# Swapping residues on a nanobody against a ClpX-type ZB domain protein

The target is a bacterial ClpX-type ZB domain-containing protein, possibly a single domain of it.

Target sequence: MQREGADLDNMQPEDFICDFSRRAWDGSFPMVEGHRGALISGDCLTVAFRFVVLEEQTSLEPGYTCTMCLEERKDRCWQSPAYEDALICLRCIRQGSTKLDKDPDWDWTKPKAENPAEPAS

Starting nanobody: QVQLVETGGGLVQPGGSLRLSCTASGFTLREYFMNWVRQAPGKGLEWLSRIGDFLGTTKYADSVKGRFTISRDNAKNTLYLQMNSLQPDDTAVYFCARGDGLDYDGLGALDSWGQGTQVTVSS

This is the structural model for those sequences.
């Protein structure tokens, strides 16, 4: 999302805001752009990837609208725990994570599964 | 009805330039990520470039970065690809395509395509 009052013809770094955490960008961390200026930070994408891809969980039933692609979706999603209107679908998690993993400007990588040899207590 | 029509292809000598146009109808171009894709003779599809919907941010495949420029004219509902320093291996059919997801540099979320325009780079 964009900061309220941002000049769209002269955007500053702090005008770019993660839809899922409401953290303003300072140029030090990656963000992935969705439709109509939607933004997800790398940190939020890590959490969404773990929840939806690795743990195979979903926050909502099919028929929700994804914040990033603006489509009504039938796949699994992650809902921001802080901002219940912020939703990212499995397809957008995969696409955004693949893009960010390949981006040479950032040290972000796809999360890996927990060590399976570790016993459940 | 969604339609995309490419124009501006043709024959050009190596080192030459062309500008392709893609006119959209049935939707507002600025509301979607728009892409250029090409297919060389006997080859698969190659994604080339994307322009973001609201912010208009651009991305390029490494094969064309620095030579090709994607742009748009929202008032004319038209997408452009400026191609400079063309070489024989740029010979292909060039397509514009509408994105329906966050596939910034791939083919996976392209839901509407134009008919293509032929670009031939030959001496």
């Amino acid at each position: 999302m964009q900061r309220e009052g941002a000049d769209l013809d002269n955007m500053q770094p702090e005008d770019f805001i993660c839809d899922f955490s409401r953290r303003a960008w300072d140029g030090s961390f990656p963000m992935v752009e969705g439709h109509r200026g939607a933004l997800i930070s790398g940190d939020c994408l890590t959490v969404a990837f773990r929840f939806v891809v690795l743990e195979e969980q979903t926050s909502l039933e099919p028929g929700y609208t994804c914040t990033m692609c603006l489509e009504e979706r039938k796949d699994r999603c992650w809902q921001s725990p802080a901002y219940e209107d912020a939703l990212i679908c499995l397809r957008c998690i995969r696409q955004g994570s693949t893009k960010l993993d390949k981006d040479p400007d950032w040290d972000w990588t796809k999360p890996k599964a927990e060590n399976p040899a570790e016993p459940a207590s | 009805q969604v339609q995309l029509v490419e124009t501006g292809g043709g024959l050009v000598q190596p080192g030459g330039s062309l500008r392709l146009s893609c006119t959209a109808s049935g939707f507002t171009l600025r509301e979607y990520f728009m892409n250029w894709v090409r297919q060389a003779p006997g080859k698969g599809l190659e994604w080339l470039s994307r322009i973001g919907d609201f912010l208009g941010t651009t991305k390029y495949a490494d094969s064309v970065k620095g030579r090709f420029t994607i742009s748009r004219d929202n008032a004319k509902n038209t997408l452009y690809l400026q191609m400079n320093s063309l070489q024989p291996d740029d010979t292909a059919v060039y397509f514009c395509a509408r994105g329906d997801g966050l596939d910034y540099d791939g083919l996976g979320a392209l839901d509407s395509w134009g008919q293509g325009t032929q670009v031939t780079v030959s001496s």

With each chain numbered sequentially, the target's site runs along a strand and loop from Val32 to Gly37, and takes in Met68 to Glu71, a helix from Arg91 to Lys99, and residues near the N-terminus. All structures and outcomes here are computed predictions, not laboratory measurements. Each round alters the reference, meaning the best design so far, and is judged against it.

## Asp53Asn

The binder's Asp53, in CDR2, hydrogen-bonds to target His35 and the Arg36 backbone, but lies near the target's equally negative Glu33. How does Asp53Asn change binding?

It is predicted to erode binding, and is dropped. The variant cannot be placed reliably, so the cause is unclear, but removing the charge is evidently not enough.

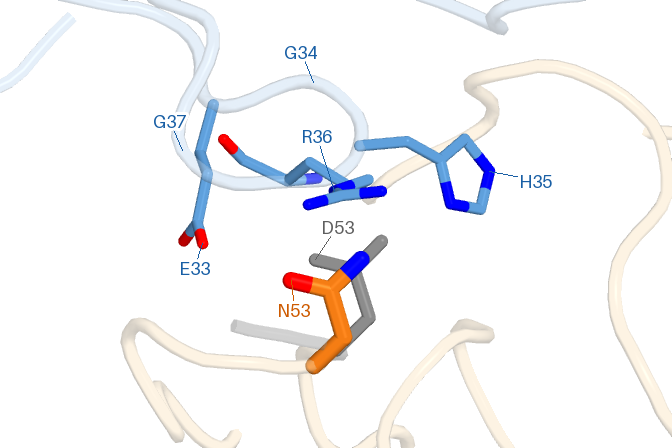
Asp53Asn laid onto the earlier pose, with the old side chain gray, the new one orange and target Glu33 to Gly37 blue. Each close-up shows one of several predicted models, with close polar atoms joined by dashes; only those that persist from model to model count as bonds in the text.

## Thr57His

Also in CDR2, Thr57 hydrogen-bonds to target Glu33. Should Thr57His be carried forward?

No; it seems to undermine predicted binding. No trustworthy pose emerges, though a bulky ring may fit poorly where a small hydroxyl meets the carboxylate.

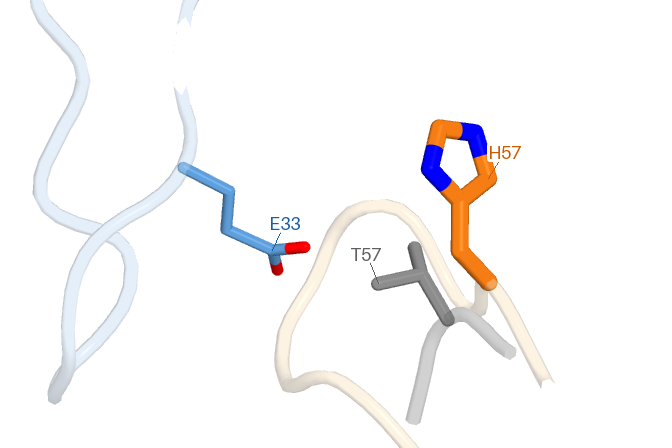
Thr57His beside target Glu33.

## Asp53Thr

The binder's Asp53 still rests on target His35, close to Glu33. What should we expect from Asp53Thr?

Binding is predicted to improve, and this becomes the reference. Thr53 hydrogen-bonds to target Glu33, while Thr57 gives up its own bond there. Binder Glu31 and Tyr32 gain contacts with target Arg36 and His35 respectively, and CDR3 loses some packing. Repulsion appears to give way to attraction, and since asparagine fares worse, threonine's short shape and hydroxyl probably matter.

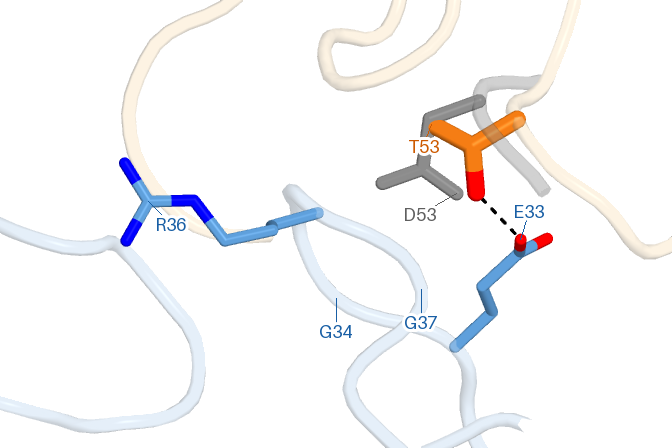
Asp53Thr, with the old binder laid onto the new pose, near target Glu33, Gly34, Arg36 and Gly37.

## Arg30Tyr

In CDR1, Arg30 forms a salt bridge with target Asp9 and a hydrogen bond to the Leu8 backbone. Does the Arg30Tyr variant hold the target more tightly?

Seemingly not; its modelled grip loosens, and arginine stays. There is no dependable pose to inspect, but tyrosine's lack of a positive charge is a plausible cause.

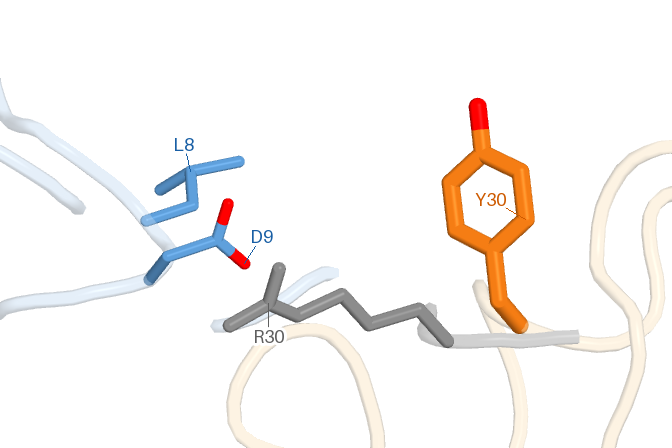
Arg30Tyr with target Leu8 and Asp9.

## Asp100Asn

In CDR3, Asp100 sits between opposite target charges, salt-bridged to Arg91 but close to Glu71. Is Asp100Asn likely to reinforce the interaction?

No, the prediction is about the same, and the reference stands. Asn100 hydrogen-bonds to and lies against Glu71, while binder Phe33 and Thr53 pick up target Gly34. These gains may just offset the lost salt bridge.

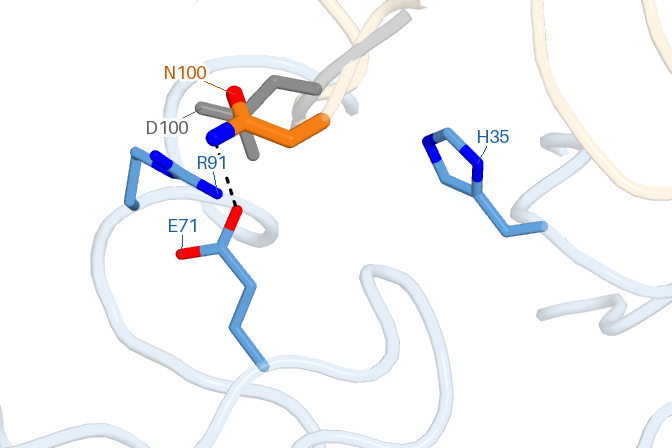
Asp100Asn among target His35, Glu71 and Arg91.

## Leu102Phe

The binder's Leu102 nestles against target Met68 and Cys92, and its backbone hydrogen-bonds to Gln95. What does Leu102Phe do to binding?

It erodes predicted binding severely and is set aside. The variant finds no convincing pose; perhaps this hydrophobic patch has room for leucine but not for a rigid aromatic ring.

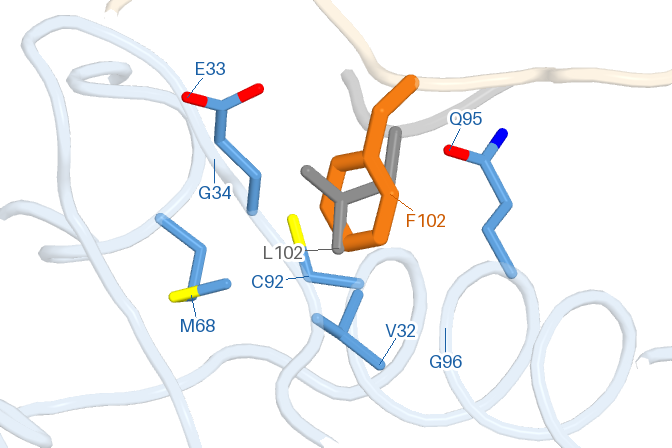
Leu102Phe amid target residues including Met68, Cys92 and Gln95.

## Asp100Ser

The binder's Asp100 remains paired with target Arg91, next to Glu71. Does Asp100Ser belong in the design?

Yes; it is predicted to boost binding and joins the reference. Ser100 trades the salt bridge for a hydrogen bond to Glu71. Binder Phe33 and Thr53 reach target Gly34, and Thr53 also meets His35. Asparagine removes the same repulsion without a net gain, so serine's smaller size may be what lets the loops settle.

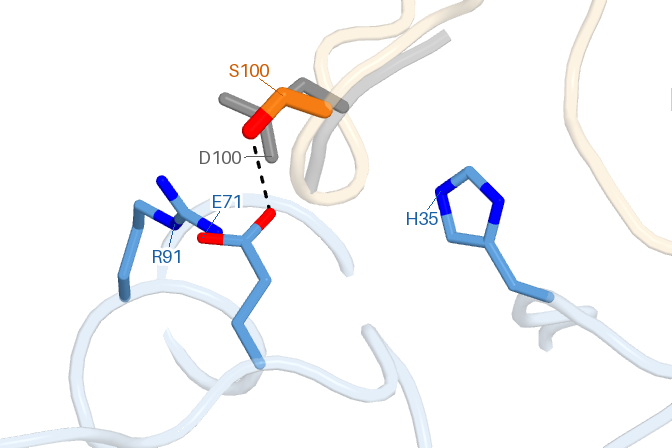
Asp100Ser with target His35, Glu71 and Arg91.

## Leu102Phe on the Ser100 background

Binder Leu102 now touches target Gly34 and Gln95 as well as Met68 and Cys92. How should Leu102Phe compare with this reference?

Predicted binding is greatly impaired, so leucine stays. The ring keeps those neighbors and adds target Val32, Glu33 and Gly96, yet binder Tyr32 loses target Leu70 and binder Phe54 loses target Leu8. The extra bulk may lever other loops away, so more local contact need not mean a better fit.

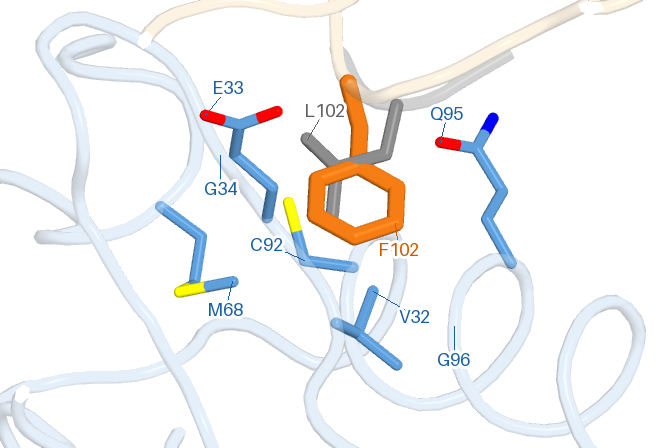
Leu102Phe with target Val32 to Gly34, Met68, Cys92, Gln95 and Gly96.

## Asp103Ser

In CDR3, Asp103 only grazes target Gln95. Does Asp103Ser give a tighter hold?

Apparently not; the computed hold weakens, and the swap is discarded. Ser103 makes a backbone hydrogen bond to Gln95, so the contacts do not explain the decline.

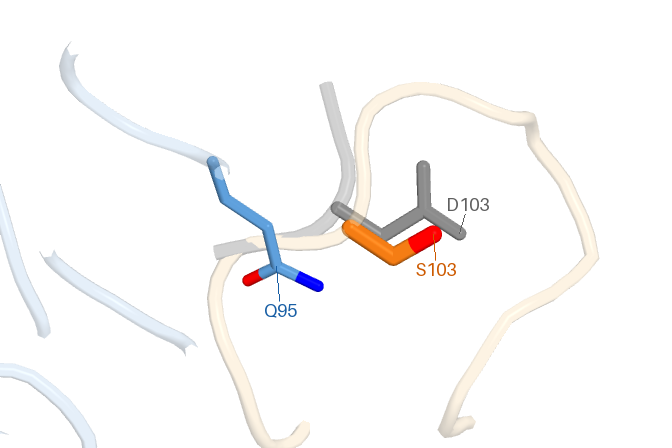
Asp103Ser beside target Gln95.

## Glu31Gln

The binder's Glu31 lies against target Arg36, joined by a salt bridge and a hydrogen bond between their backbones. Would Glu31Gln strengthen the interaction?

No, it is predicted to undermine it, and glutamate is kept. Gln31 preserves the packing and backbone bond but not the salt bridge, and some CDR3 backbone bonds shift. With the shape nearly unchanged, the missing charge is the likeliest cause.

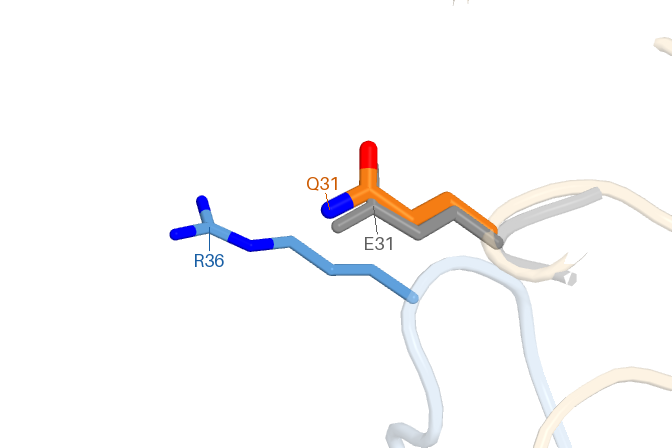
Glu31Gln next to target Arg36.

## Gly99Ala

The binder's Gly99, in CDR3, has only glancing contact with target His35. How does Gly99Ala affect binding?

It boosts predicted binding and is carried forward. Ala99 hardly meets His35 either, and binder Arg30, Phe33 and Thr53 each lose a contact, so the interface offers no explanation. One possibility is that alanine steadies the loop by restricting its backbone.

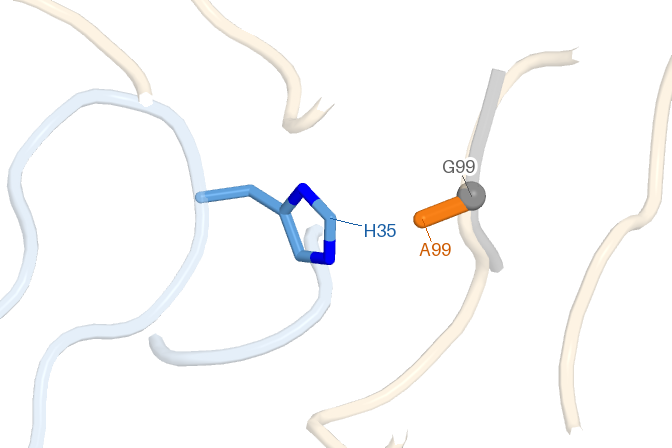
Gly99Ala near target His35.

## Thr53Leu + Gly101Lys

Binder Thr53 hydrogen-bonds to target Glu33 and leans on His35, which also bonds to the backbone of binder Gly101. Is Thr53Leu + Gly101Lys worth adopting?

No; modelled binding falls sharply. Leu53 reaches Glu33 only through its backbone, and Lys101 presses against target Arg91, positive against positive. Among other shifts, binder Asp105 loses its salt bridge to target Lys99. The missing hydroxyl, the repulsion or both could be responsible.

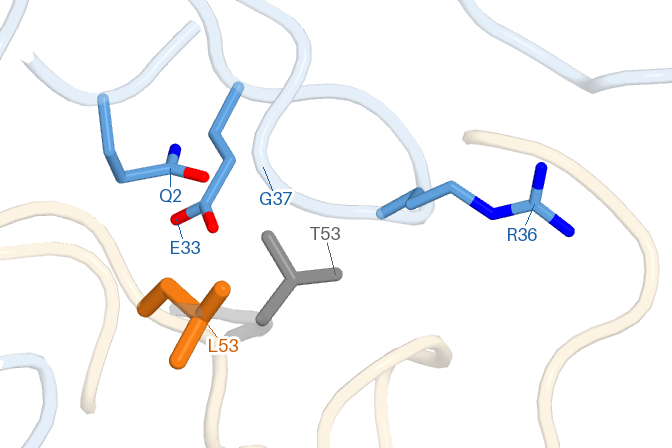
Thr53Leu, with the old binder laid onto the new pose, near target Gln2, Glu33, Arg36 and Gly37.

## Phe54Leu + Gly106Asp

In CDR2, Phe54 rests on target Gln2, Arg36 and Gly37, while Gly106 in CDR3 has no lasting target contact. What is the expected outcome of Phe54Leu + Gly106Asp?

Predicted binding improves, making this the reference. Leu54 keeps Gln2 and Gly37 but releases Arg36, and Asp106 finds no steady partner. Binder Gly101 gains a backbone bond to target Glu71, while Asp103 and Asp105 lose bonds to the target's helix. The contacts give no clear reason, and neither swap can be credited alone.

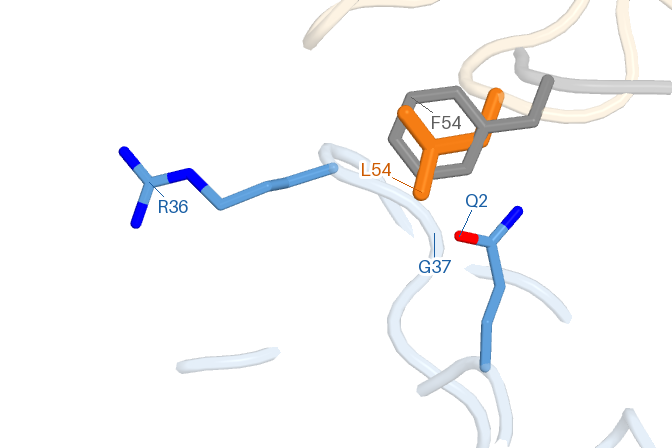
Phe54Leu with target Gln2, Arg36 and Gly37.

## Ser100His + Tyr104Asn

Binder Ser100 now hydrogen-bonds to target Glu71 and Arg91. Binder Tyr104 bonds to the backbone of target Glu33 and lies along Lys99. Does Ser100His + Tyr104Asn grip more firmly?

Seemingly not; the predicted grip is far looser, and both swaps are dropped. His100 engages Glu71 but not Arg91, and Asn104 scarcely reaches Lys99, although CDR2 gains contacts. Losing tyrosine's reach may be costly, but the two effects cannot be separated.

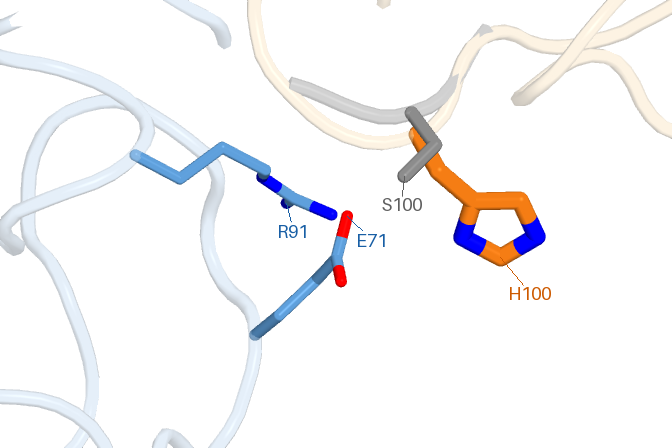
Ser100His with target Glu71 and Arg91.

## Arg30Leu + Ser100Arg

Binder Arg30 no longer has a steady target partner, while Ser100 links target Glu71 and Arg91. Is Arg30Leu + Ser100Arg likely to reinforce the interaction?

No, it is computed to weaken it, and the reference is unchanged. Leu30 makes no lasting contact. Arg100 lies against Glu71 without serine's hydrogen bonds, and binder Gly101 loses its bond to Glu71 too. Crowding at position 100 is plausible, though Leu30 may contribute.

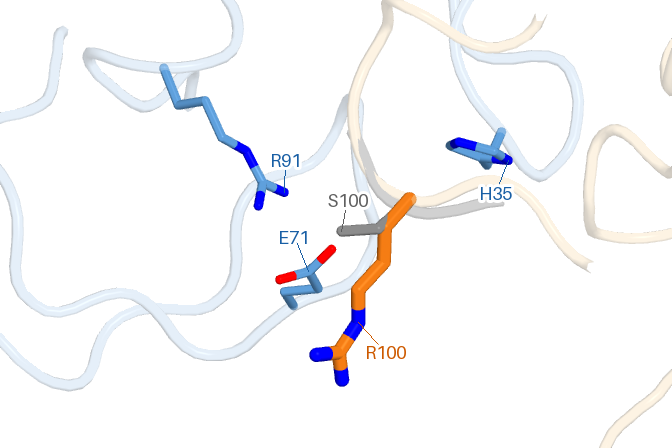
Ser100Arg among target His35, Glu71 and Arg91.

## The resulting design

The best design carries Asp53Thr + Phe54Leu + Gly99Ala + Asp100Ser + Gly106Asp. It is predicted to bind far better than the starting nanobody, with a confidently modelled interface.

Final sequence: QVQLVETGGGLVQPGGSLRLSCTASGFTLREYFMNWVRQAPGKGLEWLSRIGTLLGTTKYADSVKGRFTISRDNAKNTLYLQMNSLQPDDTAVYFCARASGLDYDDLGALDSWGQGTQVTVSS

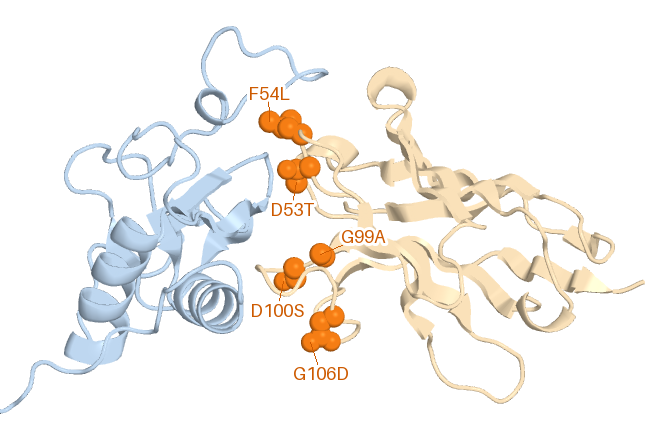
The whole final complex, with the target pale blue, the binder pale orange and side chains that differ from the start as orange spheres.

## What does this target want from a binder?

The predictions favor small, neutral hydroxyl side chains beside the target's glutamates: binder Thr53 at Glu33, and binder Ser100 between Glu71 and Arg91. Asparagine matches neither. Charge is favored where it is complementary, as with binder Glu31 at target Arg36.

For packing, they favor binder Leu102 against target Met68 and Cys92. The modelled interface also rests on binder Tyr32, Phe33 and the Gly101 backbone around target His35, binder Tyr104 along target Lys99, and binder Leu55 on target Met11 and Phe16. In the binder, Ala99, Asp103 and the pairing of Leu54 with Asp106 are preferred without an evident contact to explain why.

The predictions argue most clearly against phenylalanine at binder position 102, and also against tyrosine at 30 and histidine at 57. On the weaker evidence of paired swaps, they discourage large side chains at 53, 100 and 101, and a short one in place of Tyr104.